# Mutating a nanobody against a Tol-Pal-associated thioesterase

The target is the Tol-Pal system-associated acyl-CoA thioesterase of Gammaproteobacteria. Its site spans beta strands and neighbouring loops, where hydrophobic side chains lie among arginines and a lysine.

Target sequence: MKQGEEFSFPLRVYIEDTDAGGIVYYVNYLKFMERARTEYMRVLGYGKDYIFNNDLMFVVRHVAVEYQAPAQLDDELRATAQISDLRGASMTFSQQVCRGDEVLARGDVRIACVDRNTVKPRRMPRDMVARLSGGE

Starting nanobody: QVQLQESGGGLVQAGGSLRLSCAASGYTSGILFMGWYRQAPGKEREFVAAIFVTGSLRYADSVKGRFTISRDNAKNTVYLQMNSLKPEDTAVYYCAAIDLEGDDVSEYWGQGTQVTVSS

Predicted structure:
Amino acid sequence: MKQGEEFSFPLRVYIEDTDAGGIVYYVNYLKFMERARTEYMRVLGYGKDYIFNNDLMFVVRHVAVEYQAPAQLDDELRATAQISDLRGASMTFSQQVCRGDEVLARGDVRIACVDRNTVKPRRMPRDMVARLSGGE
Amino acid sequence: QVQLQESGGGLVQAGGSLRLSCAASGYTSGILFMGWYRQAPGKEREFVAAIFVTGSLRYADSVKGRFTISRDNAKNTVYLQMNSLKPEDTAVYYCAAIDLEGDDVSEYWGQGTQVTVSS
């Protein structure tokens, strides 16, 4: 997958994701977006082993979400992830949760990179920043 | 300018408890987390516990299950409840507030409070 392309992660709404009315409880859109970010990083080679071996930890600093339409039990959705801003110790994702071509929620998520052991902000590895900003 | 003042340190016997407080004053937007670090004589300052702006908590492995960090937003104060204390917990404990704006890191530190655990 080329950097800059919108990554899409498929998922299905299960009963645990819904409220009593059978629609997705709004907090779970954040979970869907988080899964998309995790899988985006994994397909680029930045899964658990890489993160642990480089003493990295990624923490959410800010989330803004606009909810446009509800998802329902058994819906097949896509959660997307695309980097909209990339810096040395932080990045911002532009994300959507969609049913087919219908956007159900849009999110902007700012992520800080910290050292797993000291918990202080740190720069992401150079190879990671290069890969995320356009590949090599 | 953020100012941090620790209190609650002292001498305690092994197995005992202490509660550290960190009162924050001054205005800051963009604080990523507040937390505690400690430094024993001859050693580097090490991470103990943090509470992030999101409410997420993080603990060093050496203190998990024994220490609890919490925050009182009305008092702008962060607490570290230290239970089952061991002699190796002896250190100066520093309150920290860490901010990341873009790539600009700002660190705010208290003066430290001594915790001594006798055997």

All structures and outcomes here come from prediction, and none is measured. Each variant mutates the nanobody and is compared with its parent, the best design so far. Numbering is sequential along each chain, not an antibody scheme.

## Serine 56 to arginine

This variant ranks about level with the starting design, which remains the parent. In CDR2, Ser56 has no lasting contact, whereas arginine lies against the target's Met57 and Val59 and hydrogen-bonds to its Phe58 backbone. The added contacts bring no clear benefit.

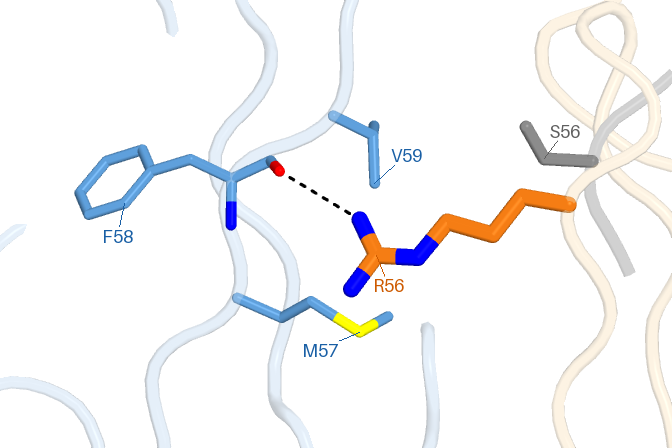
Serine 56 to arginine, with the old side chain gray, the new one orange, and target Met57, Phe58 and Val59 blue. The close-ups each come from a single predicted structure, whose polar contacts are dashed; the description keeps to bonds found in a majority of the models.

## Phenylalanine 33 to leucine

Leucine ranks higher and is carried forward. Phenylalanine at this CDR1 position rests on the target's Val119, which leucine only grazes, but the nanobody's framework Tyr37 gains a hydrogen bond to the Val119 backbone. A smaller side chain may let that target loop settle closer.

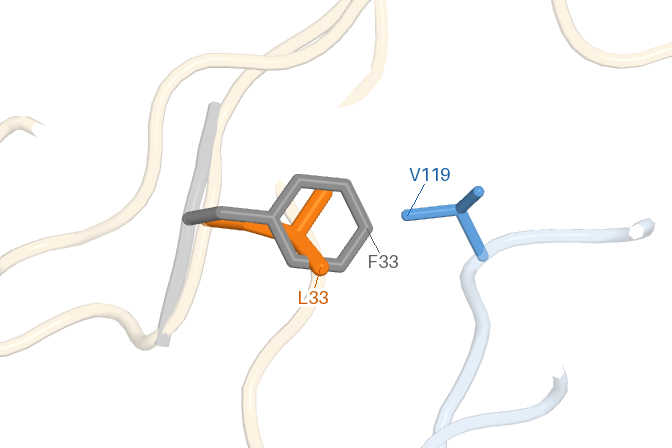
Phenylalanine 33 to leucine, beside target Val119.

## Isoleucine 31 to leucine, leucine 33 to phenylalanine, aspartate 103 to asparagine

Together these rank far lower, with no reliable pose predicted. In the parent's CDR3, Asp103 hydrogen-bonds to the backbone of target Gly88 and Ala89 and forms a salt bridge with Arg123. Neutral asparagine cannot keep that bridge, a plausible cost, though the two CDR1 mutations, one undoing the previous gain, may contribute.

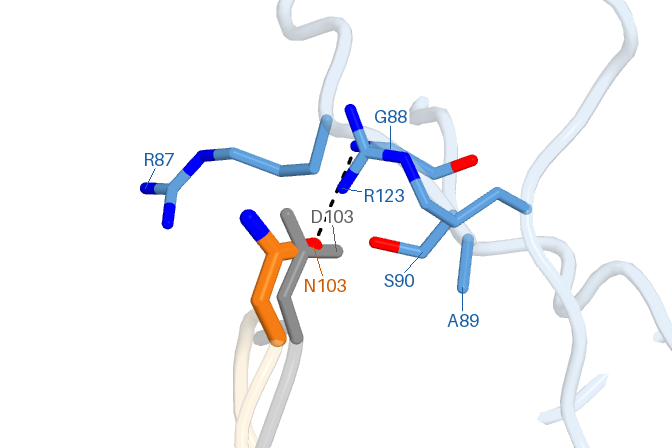
Aspartate 103 to asparagine, with target Gly88, Ala89 and Arg123.

## Serine 56 to arginine, alongside Leu33

On the current parent, this mutation again leaves the ranking essentially unchanged. Arginine reaches the same target stretch, Met57 to Val59, that serine leaves alone, and it is not kept.

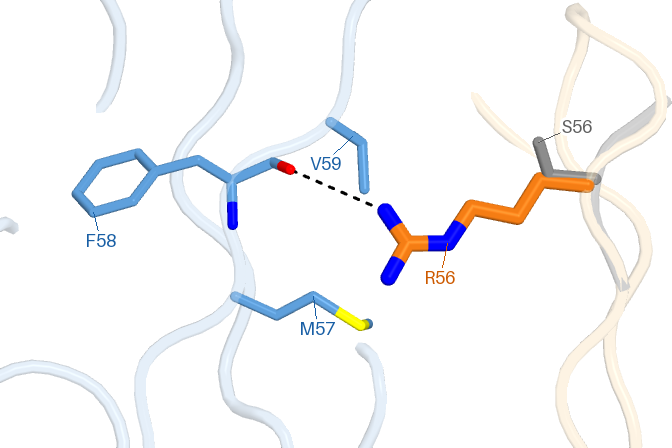
Serine 56 to arginine, near target Met57, Phe58 and Val59.

## Phenylalanine 52 to valine

Valine ranks far below the parent. The Phe52 ring in CDR2 covers the target's Met57, Val59, Val114 and Val119, while valine reaches only Val59. It is probably too short to bury this hydrophobic patch.

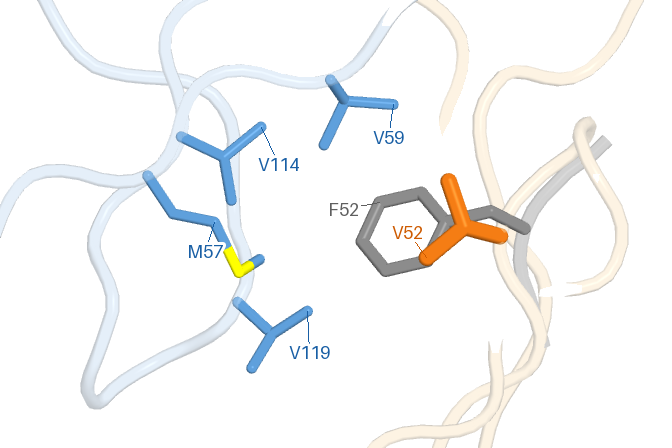
Phenylalanine 52 to valine, with target Met57, Val59, Val114 and Val119.

## Threonine 54 to tyrosine, arginine 58 to aspartate, aspartate 103 to glutamine

This combination ranks much lower and cannot be placed confidently on the target. In the parent's CDR2, Thr54 brushes target Val60, and Arg58 leans on target Met57 near the similarly charged Arg116. Aspartate might ease that repulsion, but glutamine removes the charge facing target Arg123. The individual effects cannot be separated.

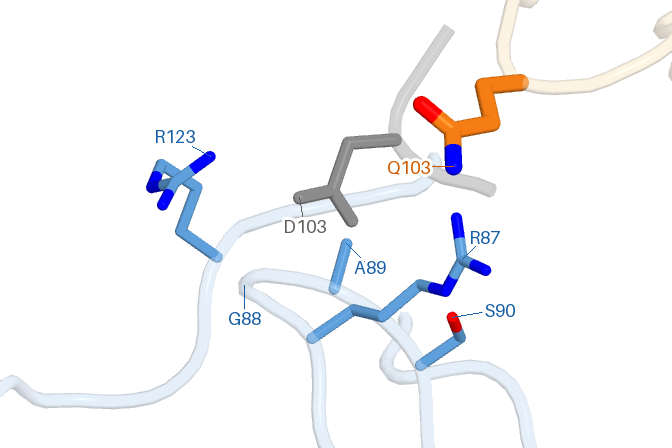
Aspartate 103 to glutamine, laid onto the parent's pose near target Gly88, Ala89 and Arg123.

## Leucine 32 to tyrosine, isoleucine 98 to aspartate, aspartate 103 to threonine

The ranking falls steeply, and the pose is uncertain. The parent's Leu32 sits against target Arg61 and Ala112, and its Ile98 against target Lys120 and Pro121. Extra bulk at the first, charge at the second and loss of the Asp103 salt bridge could each hurt.

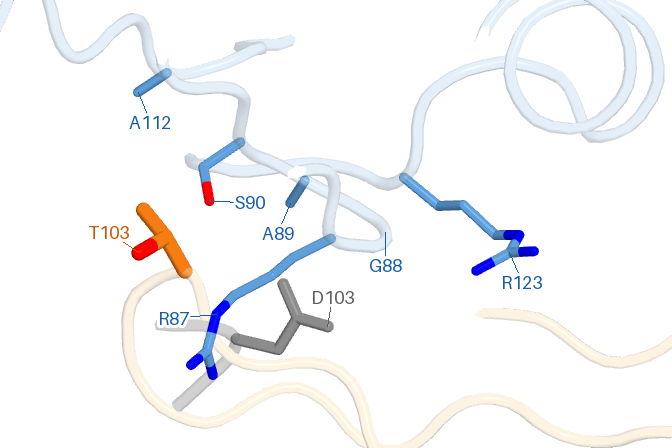
Aspartate 103 to threonine, with target Arg87 through Ser90, Ala112 and Arg123.

## Leucine 33 to tryptophan, phenylalanine 52 to tryptophan

The pair ranks far lower. Trp33 engages the target from Thr118 to Pro121, where leucine made little contact, and Trp52 gains target Ala112 and Pro121 but leaves Met57. The nanobody shifts, losing hydrogen bonds from Gly30 to target Arg61 and from Tyr37 to target Thr118. The larger rings seem to fit at their neighbours' expense.

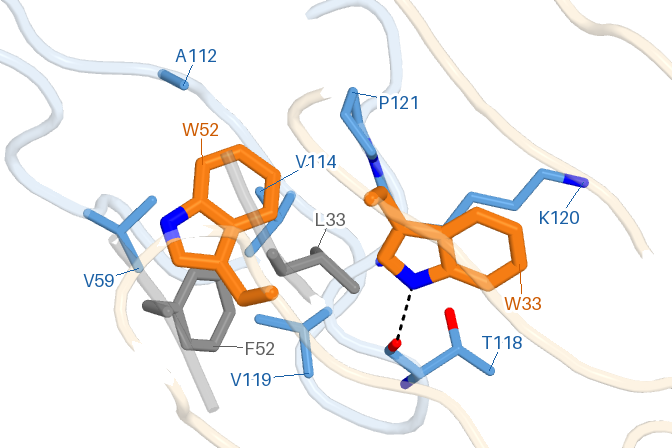
Leucine 33 and phenylalanine 52 to tryptophan, with target Val59, Val114, Val119 and Pro121.

## Phenylalanine 52 to tyrosine, glycine 102 to glutamine, aspartate 103 to tryptophan

These land far below the parent, without a dependable pose. The parent's Gly102 backbone hydrogen-bonds to target Ser90, beside the residues Asp103 holds. Large side chains may not fit so close to that loop, and tyrosine adds a polar hydroxyl to a ring that covered hydrophobic surface.

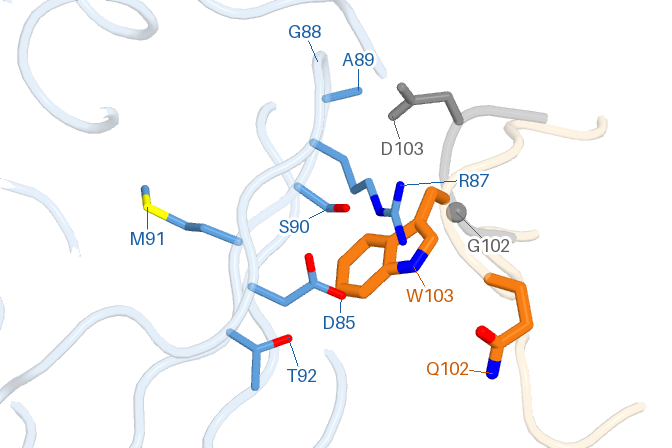
Glycine 102 to glutamine and aspartate 103 to tryptophan, near target Arg87 through Thr92.

## Leucine 100 to tyrosine

This mutation alone ranks far lower and leaves the pose unresolved. Leu100 in CDR3 nestles among the target's Ala89, Ala112 and Pro121, a nonpolar spot that probably lacks room for tyrosine.

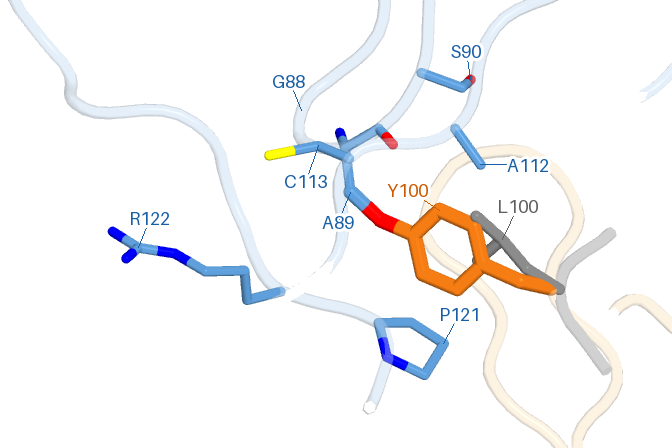
Leucine 100 to tyrosine, with target Ala89, Ala112 and Pro121.

## Serine 29 to glutamate, arginine 58 to isoleucine

The variant ranks higher and becomes the parent. Position 29 in CDR1 has no stable contact before or after. Ile58 keeps the contact with target Met57, adds Val119 and removes a positive charge near Arg116. That is the likelier explanation, although glutamate could also suit this positively charged site.

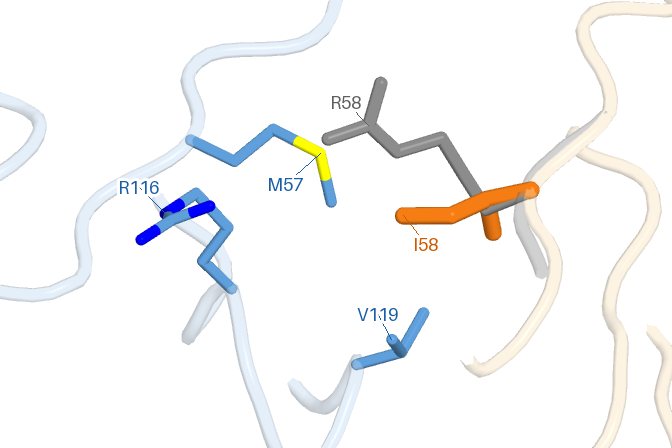
Arginine 58 to isoleucine, with target Met57, Arg116 and Val119.

## Isoleucine 31 to leucine, threonine 54 to glycine, isoleucine 58 to tyrosine

The ranking rises again, and all three mutations are kept. Tyr58 preserves the packing on target Met57 and Val119 and adds a hydrogen bond to the Arg116 backbone. Leu31 now skims target Arg61, while Gly54 gives up a light touch on target Val60. The new bond may help, but no variant isolates it.

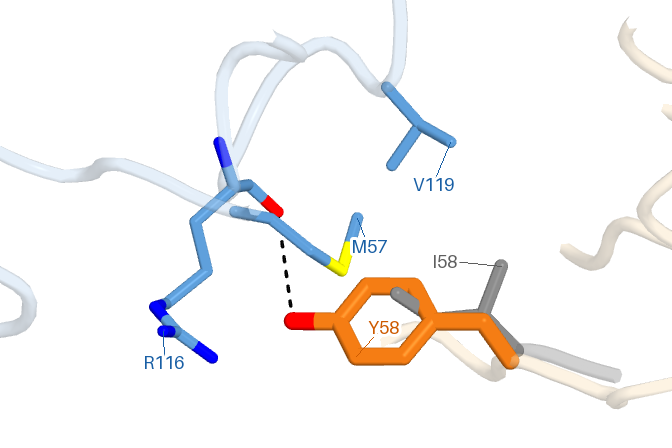
Isoleucine 58 to tyrosine, beside target Met57, Arg116 and Val119.

## Alanine 50 to isoleucine, isoleucine 98 to tyrosine

This variant ranks much lower. Ile50 in CDR2 presses on target Val119, which alanine hardly reached, and Tyr98 in CDR3 adds a hydrogen bond to target Lys120. However, Tyr37 and Tyr58 lose their bonds to target Thr118 and Arg116, and Leu32 leaves target Arg61. The added bulk apparently disturbs the wider fit.

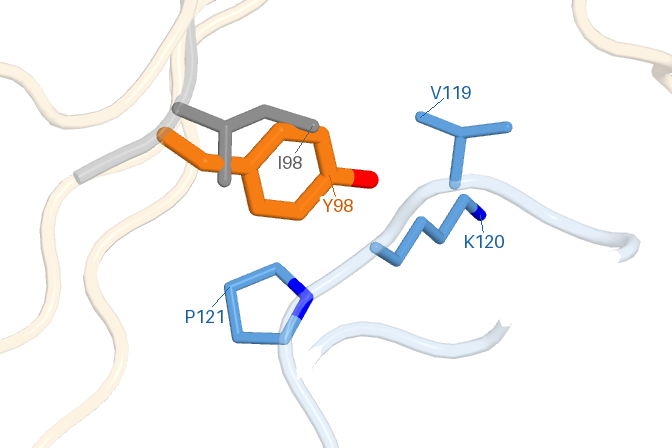
Isoleucine 98 to tyrosine, with target Val119, Lys120 and Pro121.

## Glycine 30 to threonine, leucine 100 to isoleucine

The result is roughly a tie, so the parent stays. Thr30 retains the backbone hydrogen bond to target Arg61. Ile100 keeps target Ala89 and Pro121 but loses Ala112, while Leu32 picks up target Val59. A similarly sized aliphatic residue seems tolerable at position 100.

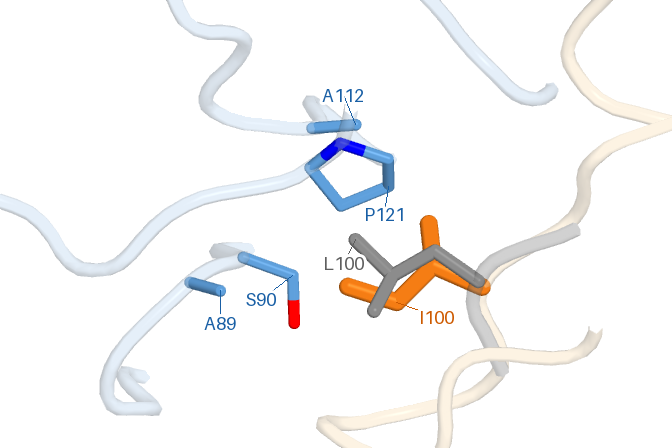
Leucine 100 to isoleucine, with target Ala89, Ser90, Ala112 and Pro121.

## Leucine 33 to tryptophan, valine 105 to tryptophan

These two rank far lower. Trp33 lies more fully on target Val119 and bonds to its backbone, while Tyr37 loses its own bond there. Trp105 contacts target Pro121 as valine did, but Ile98 and Leu100 lose target Lys120 and Ala89, respectively. Crowding is a plausible cause.

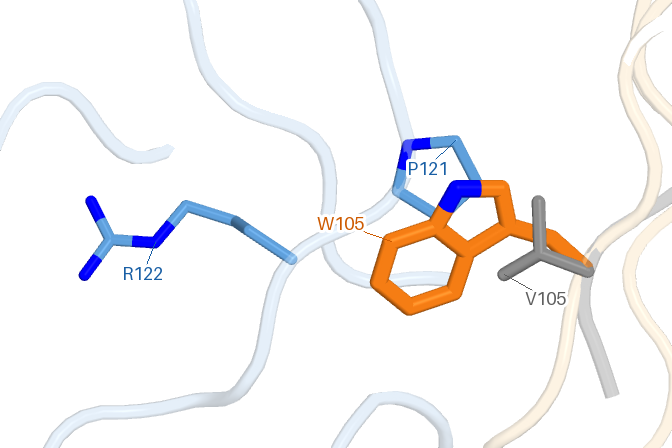
Valine 105 to tryptophan, near target Pro121 and Arg122.

## What this target wants from a binder

The best design carries Glu29, Leu31, Leu33, Gly54 and Tyr58. It ranks far higher than the start, with a confidently predicted interface.

Final sequence: QVQLQESGGGLVQAGGSLRLSCAASGYTEGLLLMGWYRQAPGKEREFVAAIFVGGSLYYADSVKGRFTISRDNAKNTVYLQMNSLKPEDTAVYYCAAIDLEGDDVSEYWGQGTQVTVSS

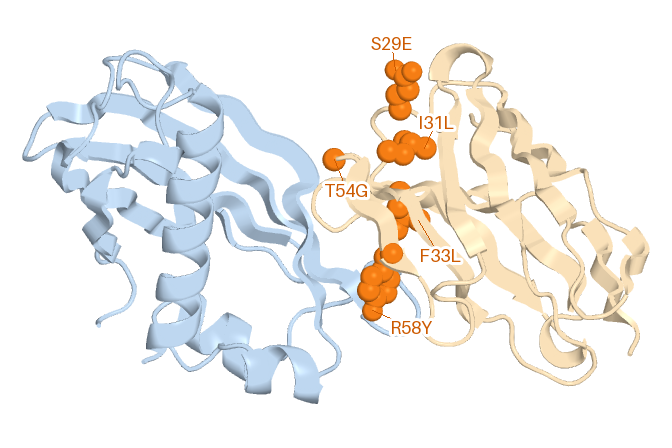
The final complex, with the target pale blue, the nanobody pale orange and side chains that differ from the start as orange spheres.

The predictions favor hydrophobic cover for the target's Met57, Val59 and Val119, supplied by phenylalanine at nanobody position 52 and tyrosine at 58. Leucine or isoleucine at 100 suits the spot by target Ala89 and Pro121, with Leu32, Ile98 and Val105 packing nearby. Leucine at 33 appears to leave Tyr37 room to bond to the target backbone.

Around this core, acidic residues meet the target's positive charges: Asp99 and Glu101 pair with Arg61, Glu107 with Lys120, and Asp103 with Arg123. Every variant replacing Asp103 ranks far lower, though each carries other mutations.

The predictions argue against valine at 52, tyrosine at 100, and bulky combinations involving 33, 50, 52, 98 or 105, which can add local contacts while breaking others across the interface.